Scientist: The target is a GST C-terminal domain-containing protein from Cyanophyceae: MSVFESGAILIYLAEKFAKFIPTDKKGRYQVIEWVMFHMANQGPIQSQLFYFQRYAQEKIPLAIERYEKESLRIYGVLDQQIADKEFICGEYSIVDMAVYPWVALHDFQGLNIDEFANLNRWMATVAQRPAVAKGMKVPE

The starting binder is: MKYQIKLFVEGDKAKLFLIEDDKVYGPLVIVNNPEVIKRYAKGIEELIPEDEELSFEIIDAKDPNFKKEFEEVKKLLGQ

Structure prediction before any mutation:
Amino acid sequence: MSVFESGAILIYLAEKFAKFIPTDKKGRYQVIEWVMFHMANQGPIQSQLFYFQRYAQEKIPLAIERYEKESLRIYGVLDQQIADKEFICGEYSIVDMAVYPWVALHDFQGLNIDEFANLNRWMATVAQRPAVAKGMKVPE
Amino acid sequence: MKYQIKLFVEGDKAKLFLIEDDKVYGPLVIVNNPEVIKRYAKGIEELIPEDEELSFEIIDAKDPNFKKEFEEVKKLLGQ
Repeated sequence: MSVFESGAILIYLAEKFAKFIPTDKKGRYQVIEWVMFHMANQGPIQSQLFYFQRYAQEKIPLAIERYEKESLRIYGVLDQQIADKEFICGEYSIVDMAVYPWVALHDFQGLNIDEFANLNRWMATVAQRPAVAKGMKVPE
Repeated sequence: MKYQIKLFVEGDKAKLFLIEDDKVYGPLVIVNNPEVIKRYAKGIEELIPEDEELSFEIIDAKDPNFKKEFEEVKKLLGQ
């Protein structure tokens, strides 16, 4: 079986290994809903910010400003969602796994997130999770 | 013992493929930033049980094997 798109990889593995996705229908679709939010909003918008800020040969201030503003709006949505939860869907899930790398890049992307208290708490919580080393090494 | 993560890095993007035996999943398209790449790789590593074999490879567009490796993955994906 071939699976296309990044959200599908995470869902596939989570279901295959019964890990980081709820098994009940309601919880499962809540996680899928937020994976779709990430795939439709955060991923595309923050990829564009990365390109225009760090890779484009010509600086285009209007584009940078637009994608910065959209990124901060997305962070506001996430901040609200986690105001009364430890993780985006309650328990740690593939949604946190998909979202965290982009939020953790906020400084590099020139984004000030001081106003998002819940997002900052969440980011610290995710960063403190134990990592299991399997001998895999990411080249510099 | 059958999982490989291959990232093909070209320009501002990194395309992540998961290979399970001879089955290919992906791409996951992310930015070409070492910390983002590392965090996604670690997430996938956490999802895969410790008793499964997992290898990781980054293939840069400057690598003479890039074209060959990428075509092999694309062929497996859907031909």

All structures and effects on binding here are computed, not measured.

What does changing the binder's Glu35 to Arg do?

Colleague: It is expected to hurt. Glu35, in the first helix, has no steady partner, while Arg forms a salt bridge with target Asp107. However, binder Ile30 and Tyr40 lose their packing against target Trp102, which may outweigh the new charge pair.

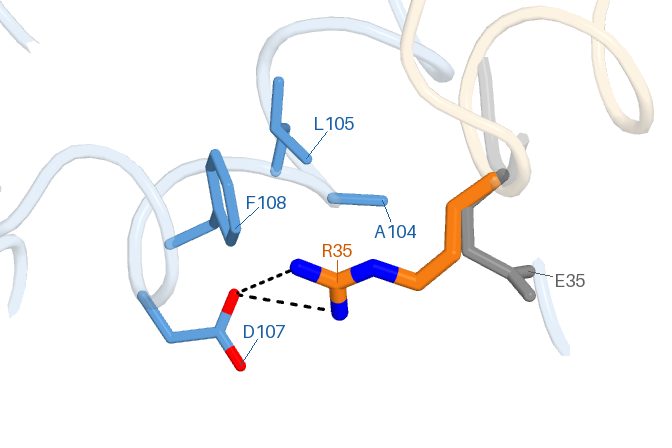
Glu35 to Arg, with the old side chain gray, the new one orange, and target residues including Asp107 blue. Each close-up shows one of several predicted models, with close polar atoms joined by dashes; the text follows the consensus of the predictions, so the two can differ.

Scientist: What about Val24 to Ser with Lys38 to Tyr?

Colleague: Predicted affinity is lower. Position 24, on the third strand, has no lasting contact either way. The helix's new Tyr rests on target Met136, but binder Asp12 slips off target Phe50 and Tyr51. Neither mutation can be blamed alone.

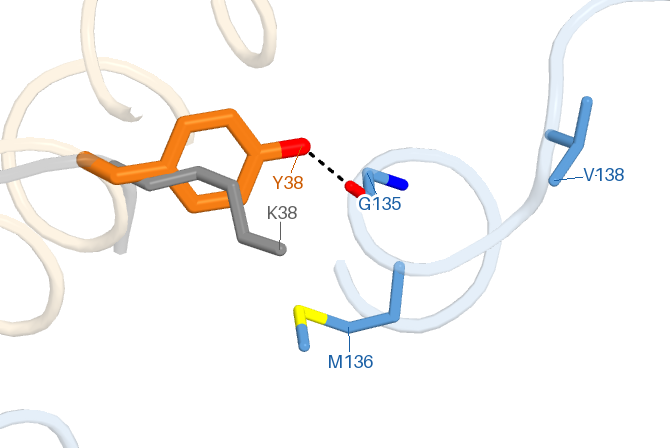
Lys38 to Tyr beside target Gly135, Met136 and Val138.

Scientist: And Lys23 to Gly with Ala41 to Ser?

Colleague: This mutant scores far below the starting design. Gly23 only brushes target Met1 and Ser2, and helix position 41 grazes target Met136 as before. These contacts explain little, though a flexible glycine might loosen the third strand.

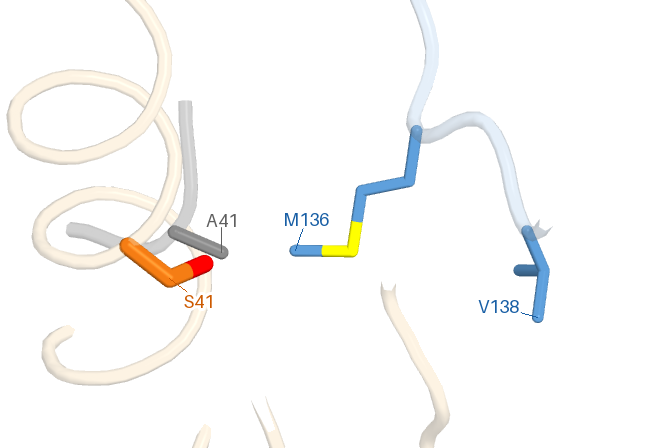
Ala41 to Ser near target Met136 and Val138.

Scientist: How do Tyr25 to Met and Leu28 to Met fare together?

Colleague: They are predicted to be tolerated, without a gain, so the starting design remains the reference. Both sit on strands. Met25 keeps target Ile9 and Tyr12 and adds Val3, but loses the hydrogen bond to Tyr12. Met28 reaches target Ile9 as well as Ser6. Gains and losses may cancel.

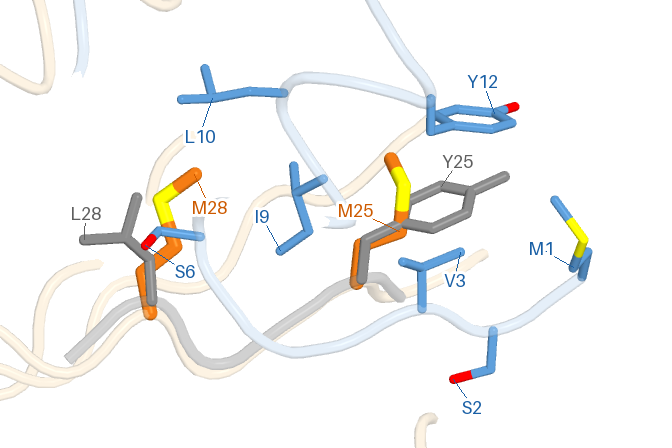
Tyr25 to Met and Leu28 to Met with target Val3, Ser6, Ile9 and Tyr12.

Scientist: What happens with Asp12 to Arg and Lys42 to Thr?

Colleague: The modelled interaction gets much weaker. Asp12, in a loop, lies against target Phe50, Tyr51 and Tyr55. Arg keeps only Tyr55, bonding to its backbone, while binder Gly11 loses its hydrogen bond to that residue. On the helix, Thr42 turns light contact into packing on target Ala131 and Val132. The disturbed loop is a plausible cause.

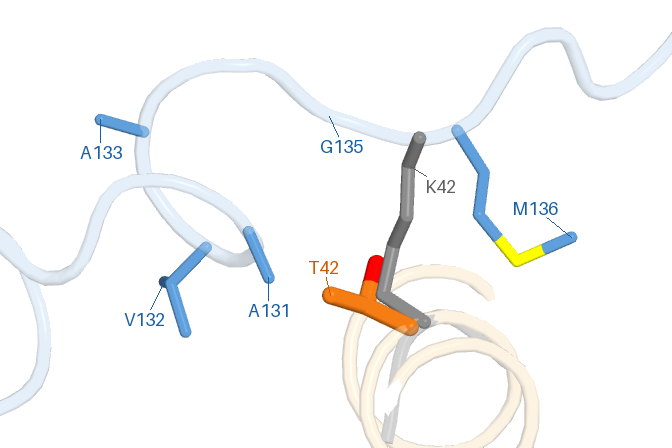
Lys42 to Thr beside target Ala131, Val132 and Met136.

Scientist: What about Val31 to Pro?

Colleague: It is predicted to be advantageous, and becomes the reference. This fourth-strand position keeps target Phe50 and Trp102 and exchanges Ser47 for Leu105. Binder Asn33 also gains target Leu105, and binder Val36 gains target Pro101. Proline's compact ring probably suits this aromatic, nonpolar patch and may steady the backbone leading into the helix.

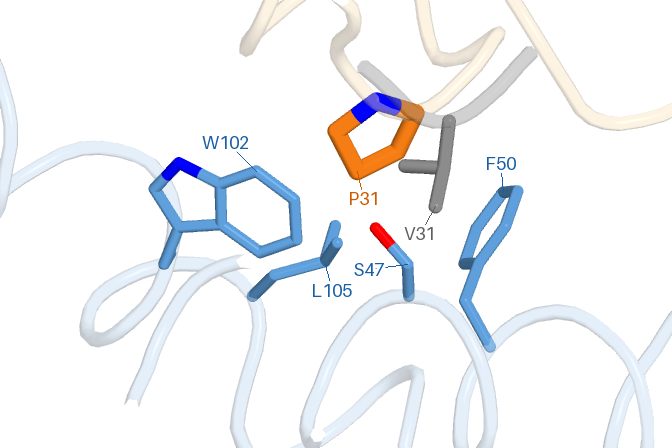
Val31 to Pro among target Ser47, Phe50, Trp102 and Leu105.

Scientist: On that background, what do Pro27 to Glu and Gly43 to Ala do?

Colleague: Predicted affinity is far lower. Pro27, in a loop, hardly meets the target, whereas Glu forms backbone hydrogen bonds with target Val3 and Glu5. Ala43, in the helix, packs against target Met97, which Gly only grazes. Yet binder Leu18 and Tyr25 both lose target Ile9, suggesting a costly shift of the strands.

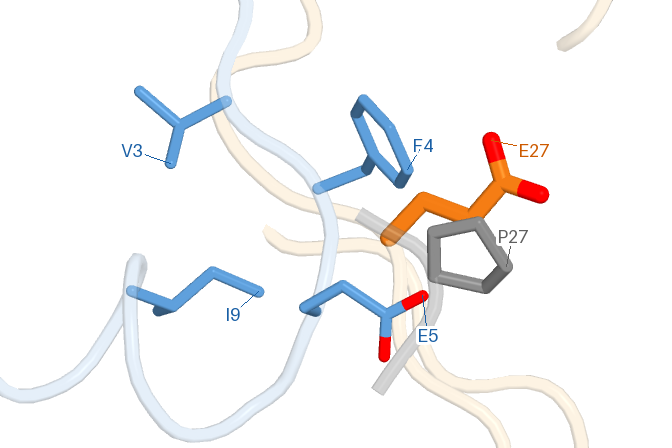
Pro27 to Glu near target Val3, Phe4, Glu5 and Ile9.

Scientist: And Pro27 to Glu alone?

Colleague: It too scores far below the reference, so the damage does not require Ala43. Glu bonds to the backbone of target Glu5, and the same packing on target Ile9 disappears. Proline may hold the loop in a shape worth more than extra backbone bonds.

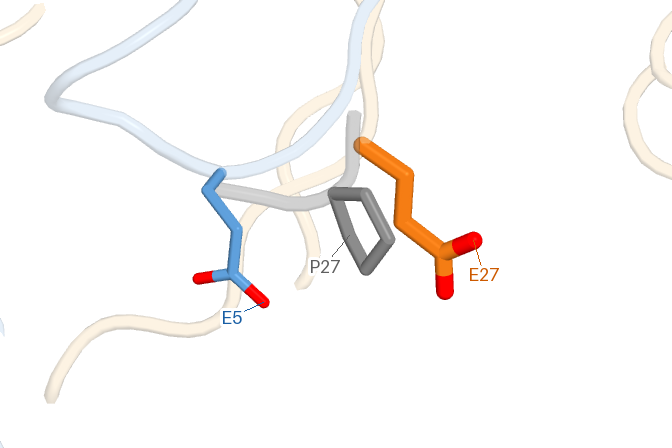
Pro27 to Glu beside target Glu5.

Scientist: What comes of Leu28 to Phe with Arg39 to Leu?

Colleague: The modelled interaction gets stronger, and both join Pro31 in the reference. Leu28 packs only against target Ser6, while the larger Phe also covers Ile9 and Leu10. On the helix, Leu39 keeps target Tyr100 and Pro101 but gives up Ala131. Binder Tyr25 gains target Val3 and Leu13 as binder Leu18 loses its packing. Better nonpolar coverage is a likely reason, though the credit cannot be divided.

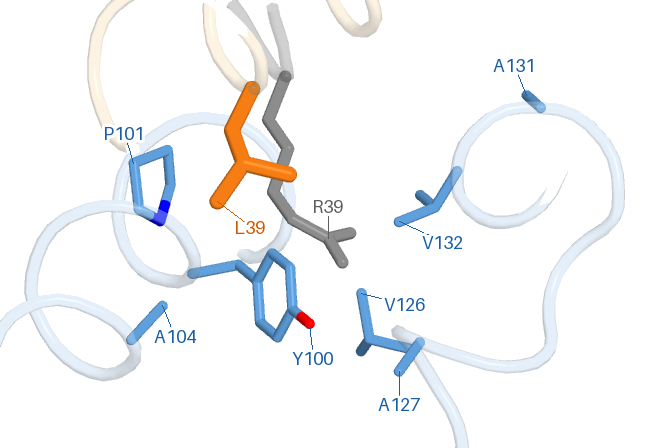
Arg39 to Leu with target Tyr100, Pro101 and Ala131.

Scientist: How does Pro27 to Glu behave next to Phe28?

Colleague: It is again expected to hurt badly. Glu replaces proline's glancing contacts with a backbone bond to target Glu5, but binder Val24 loses its hydrogen bonds to target Ser2 and Val3. That also fits proline positioning the neighbouring strand.

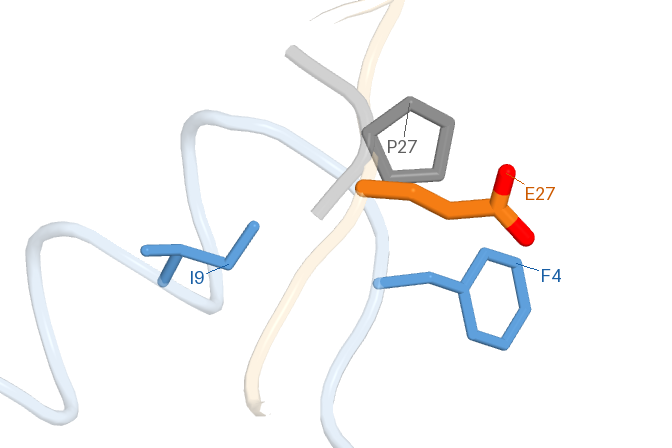
Pro27 to Glu near target Phe4 and Ile9.

Scientist: What about Asn33 to Arg with Lys38 to Asn?

Colleague: Predicted affinity is about the same, and neither is kept. In the loop, Arg33 adds target Phe108 to Phe50 and Leu105. Helix position 38 goes from brushing target Met136 to resting on Val138, while binder Ala41 loses target Met136.

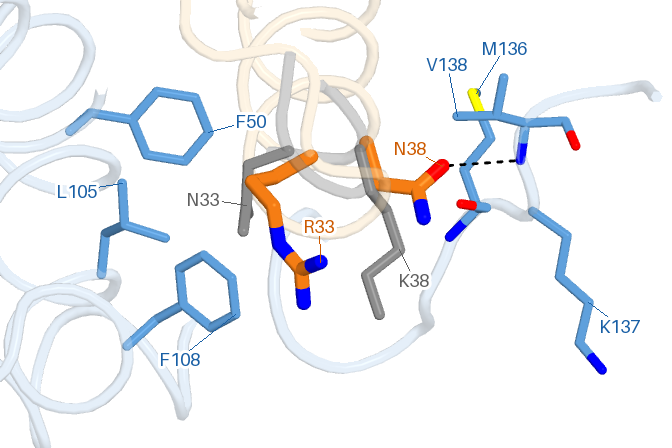
Asn33 to Arg and Lys38 to Asn with target Phe50, Leu105, Phe108 and Val138.

Scientist: And Tyr25 to Met with Glu35 to Arg?

Colleague: The pair is predicted to be damaging. Met25 touches the same target residues as Tyr, and the previously unengaged position 35 again pairs with target Asp107. Binder Ile48 loses its backbone hydrogen bond to target Lys19, but this mutant cannot show which mutation is responsible.

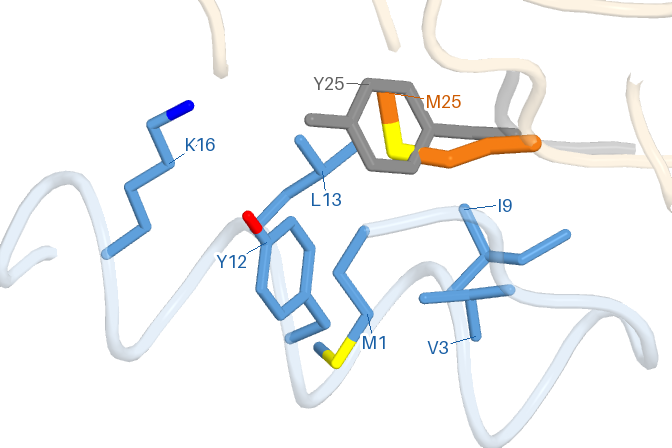
Tyr25 to Met among target Val3, Ile9, Tyr12 and Leu13.

Scientist: What do Gly43 to Lys and Phe56 to His do?

Colleague: The modelled interaction becomes far weaker. Lys43 reaches well beyond glycine, packing on target Met97 and Tyr100 and hydrogen bonding to Tyr92. On the fifth strand, His56 loses phenylalanine's hold on target Val138 and Pro139. Either that lost nonpolar contact or a charge crowded under the helix could be responsible.

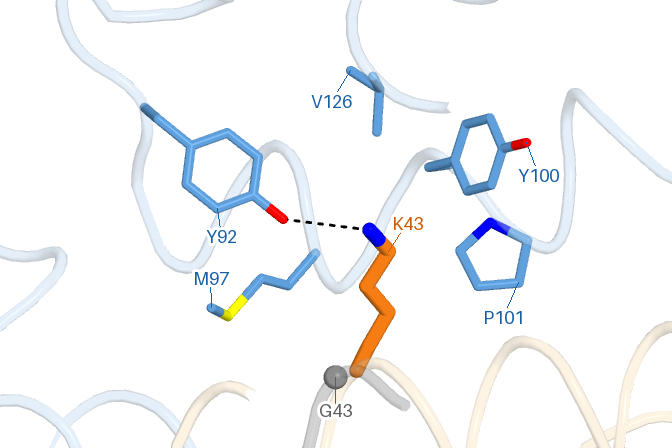
Gly43 to Lys beside target Tyr92, Met97 and Tyr100.

Scientist: How about Asn33 to Arg by itself?

Colleague: It scores level with the reference, which stays. Arg keeps target Phe50 and Leu105 and adds Phe108, with nothing changing elsewhere. Reaching farther across this patch apparently adds little.

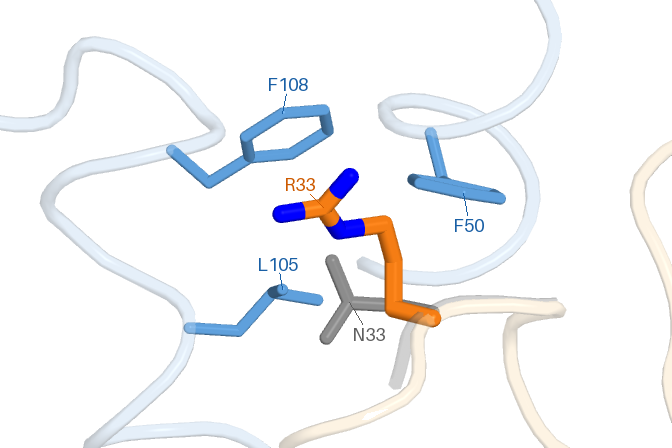
Asn33 to Arg with target Phe50, Leu105 and Phe108.

Scientist: And Glu35 to Arg with Lys42 to Tyr?

Colleague: They are predicted to be tolerated, but are not carried forward. Arg35 gains the salt bridge to target Asp107 and touches Met136. Lys42 bonds to the backbone of target Val132 and Lys134, whereas Tyr lies against Ala131, Lys134 and Gly135. New packing may compensate for the lost hydrogen bonds.

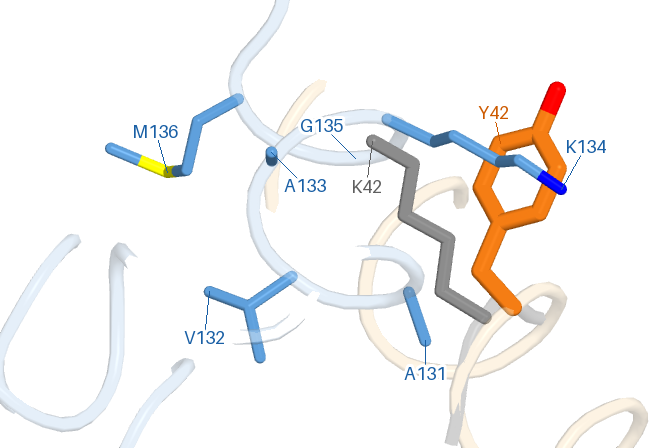
Lys42 to Tyr near target Ala131, Val132, Lys134 and Gly135.

Scientist: What happens with Tyr40 to Asp and Ala41 to Leu?

Colleague: This mutant scores below the reference. From the helix, Tyr40 packs against target Pro101 and hydrogen bonds to Trp102, while Asp scarcely reaches Pro101. Leu41 adds target Val138 to Met136. A short, charged side chain is probably a poor substitute for the ring, although the two mutations are not separated.

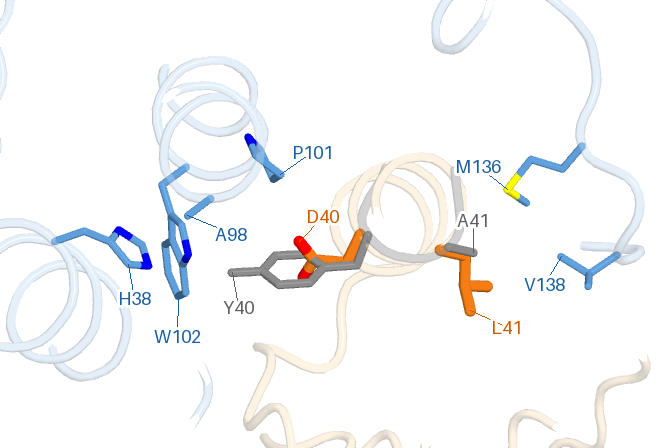
Tyr40 to Asp and Ala41 to Leu with target Pro101, Trp102, Met136 and Val138.

Scientist: What does Tyr25 to Met do alone?

Colleague: It is expected to hurt. Met still touches target Val3, Ile9, Tyr12 and Leu13, so the local contacts do not explain it, though binder Ile48 again loses its bond to target Lys19. A flat ring may fill this surface better. The earlier tolerance came alongside Met28 in the starting design, so context may matter.

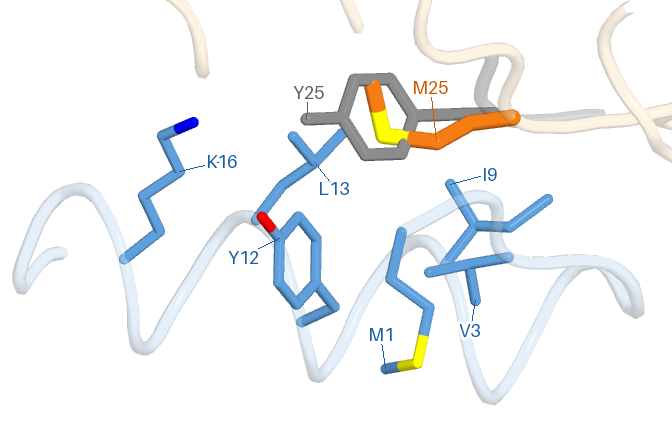
Tyr25 to Met beside target Val3, Ile9, Tyr12 and Leu13.

Scientist: And Gly43 to Leu?

Colleague: The modelled interaction is essentially unchanged, and Gly stays. Leu settles against target Met97, which Gly only skims. There seems to be room here, so bulk alone is unlikely to explain the Lys43 and His56 result.

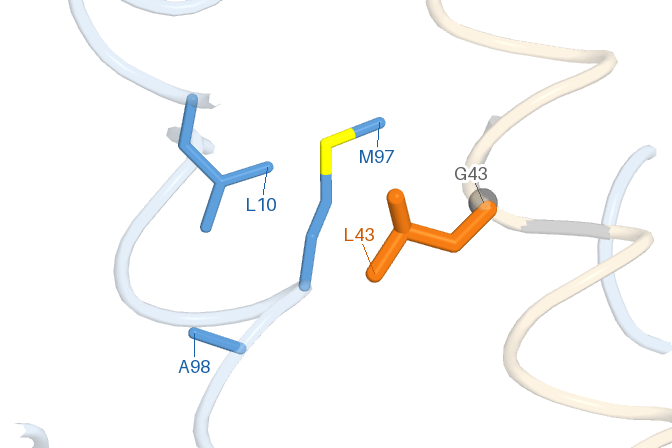
Gly43 to Leu near target Leu10, Met97 and Ala98.

Scientist: What about Asp12 to Val with Glu20 to Asp?

Colleague: Predicted affinity is lower. Val12 preserves the loop's contacts with target Phe50, Tyr51 and Tyr55. On the second strand, the shorter Asp20 loses glutamate's salt bridge to target Lys16. That is the visible loss, but Val12 may contribute too.

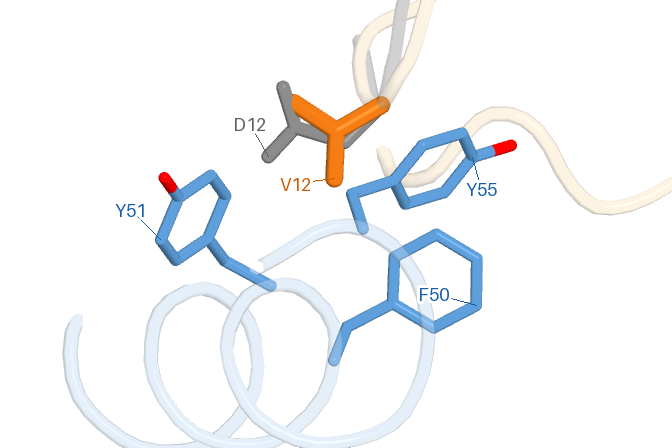
Asp12 to Val among target Phe50, Tyr51 and Tyr55.

Scientist: Which design comes out best overall?

Colleague: The one carrying Val31 to Pro, Leu28 to Phe and Arg39 to Leu. It scores far above the start, with a confidently predicted interface. Its sequence is: MKYQIKLFVEGDKAKLFLIEDDKVYGPFVIPNNPEVIKLYAKGIEELIPEDEELSFEIIDAKDPNFKKEFEEVKKLLGQ

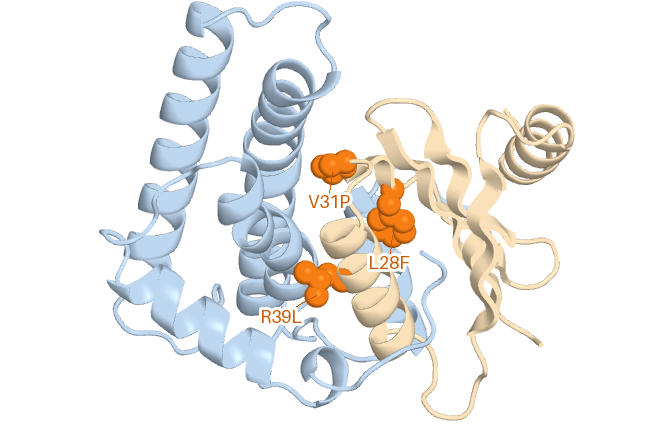
The final complex, with the target pale blue, the binder pale orange, and side chains that differ from the start as orange spheres.

Scientist: So what does this target want from a binder?

Colleague: The predictions favor rings and nonpolar side chains on its hydrophobic patches. Binder Tyr25 and Phe28 cover the surface around target Ile9, and binder Pro31 fits against target Phe50, Trp102 and Leu105. On the binder's helix, Leu39 and Tyr40 meet target Pro101, with the tyrosine also bonding to Trp102, while binder Phe56 covers target Val138 and Pro139.

Around these, the favored design keeps Asp12 against target Phe50, Tyr51 and Tyr55, and Glu20 with enough length to reach target Lys16. Only positions 25 and 31 among all these have support from single mutations. Binder positions 33 and 43 accept Arg and Leu, respectively, without predicted benefit.

The predictions argue most clearly against replacing binder Pro27 with Glu, although the proline hardly touches the target. More tentatively, they disfavor swapping the binder's Tyr40 or Phe56 for smaller, more polar residues. A new salt bridge from position 35 brings no predicted gain in any mutant, and added polar bonds generally do not seem to repay the loss of existing packing.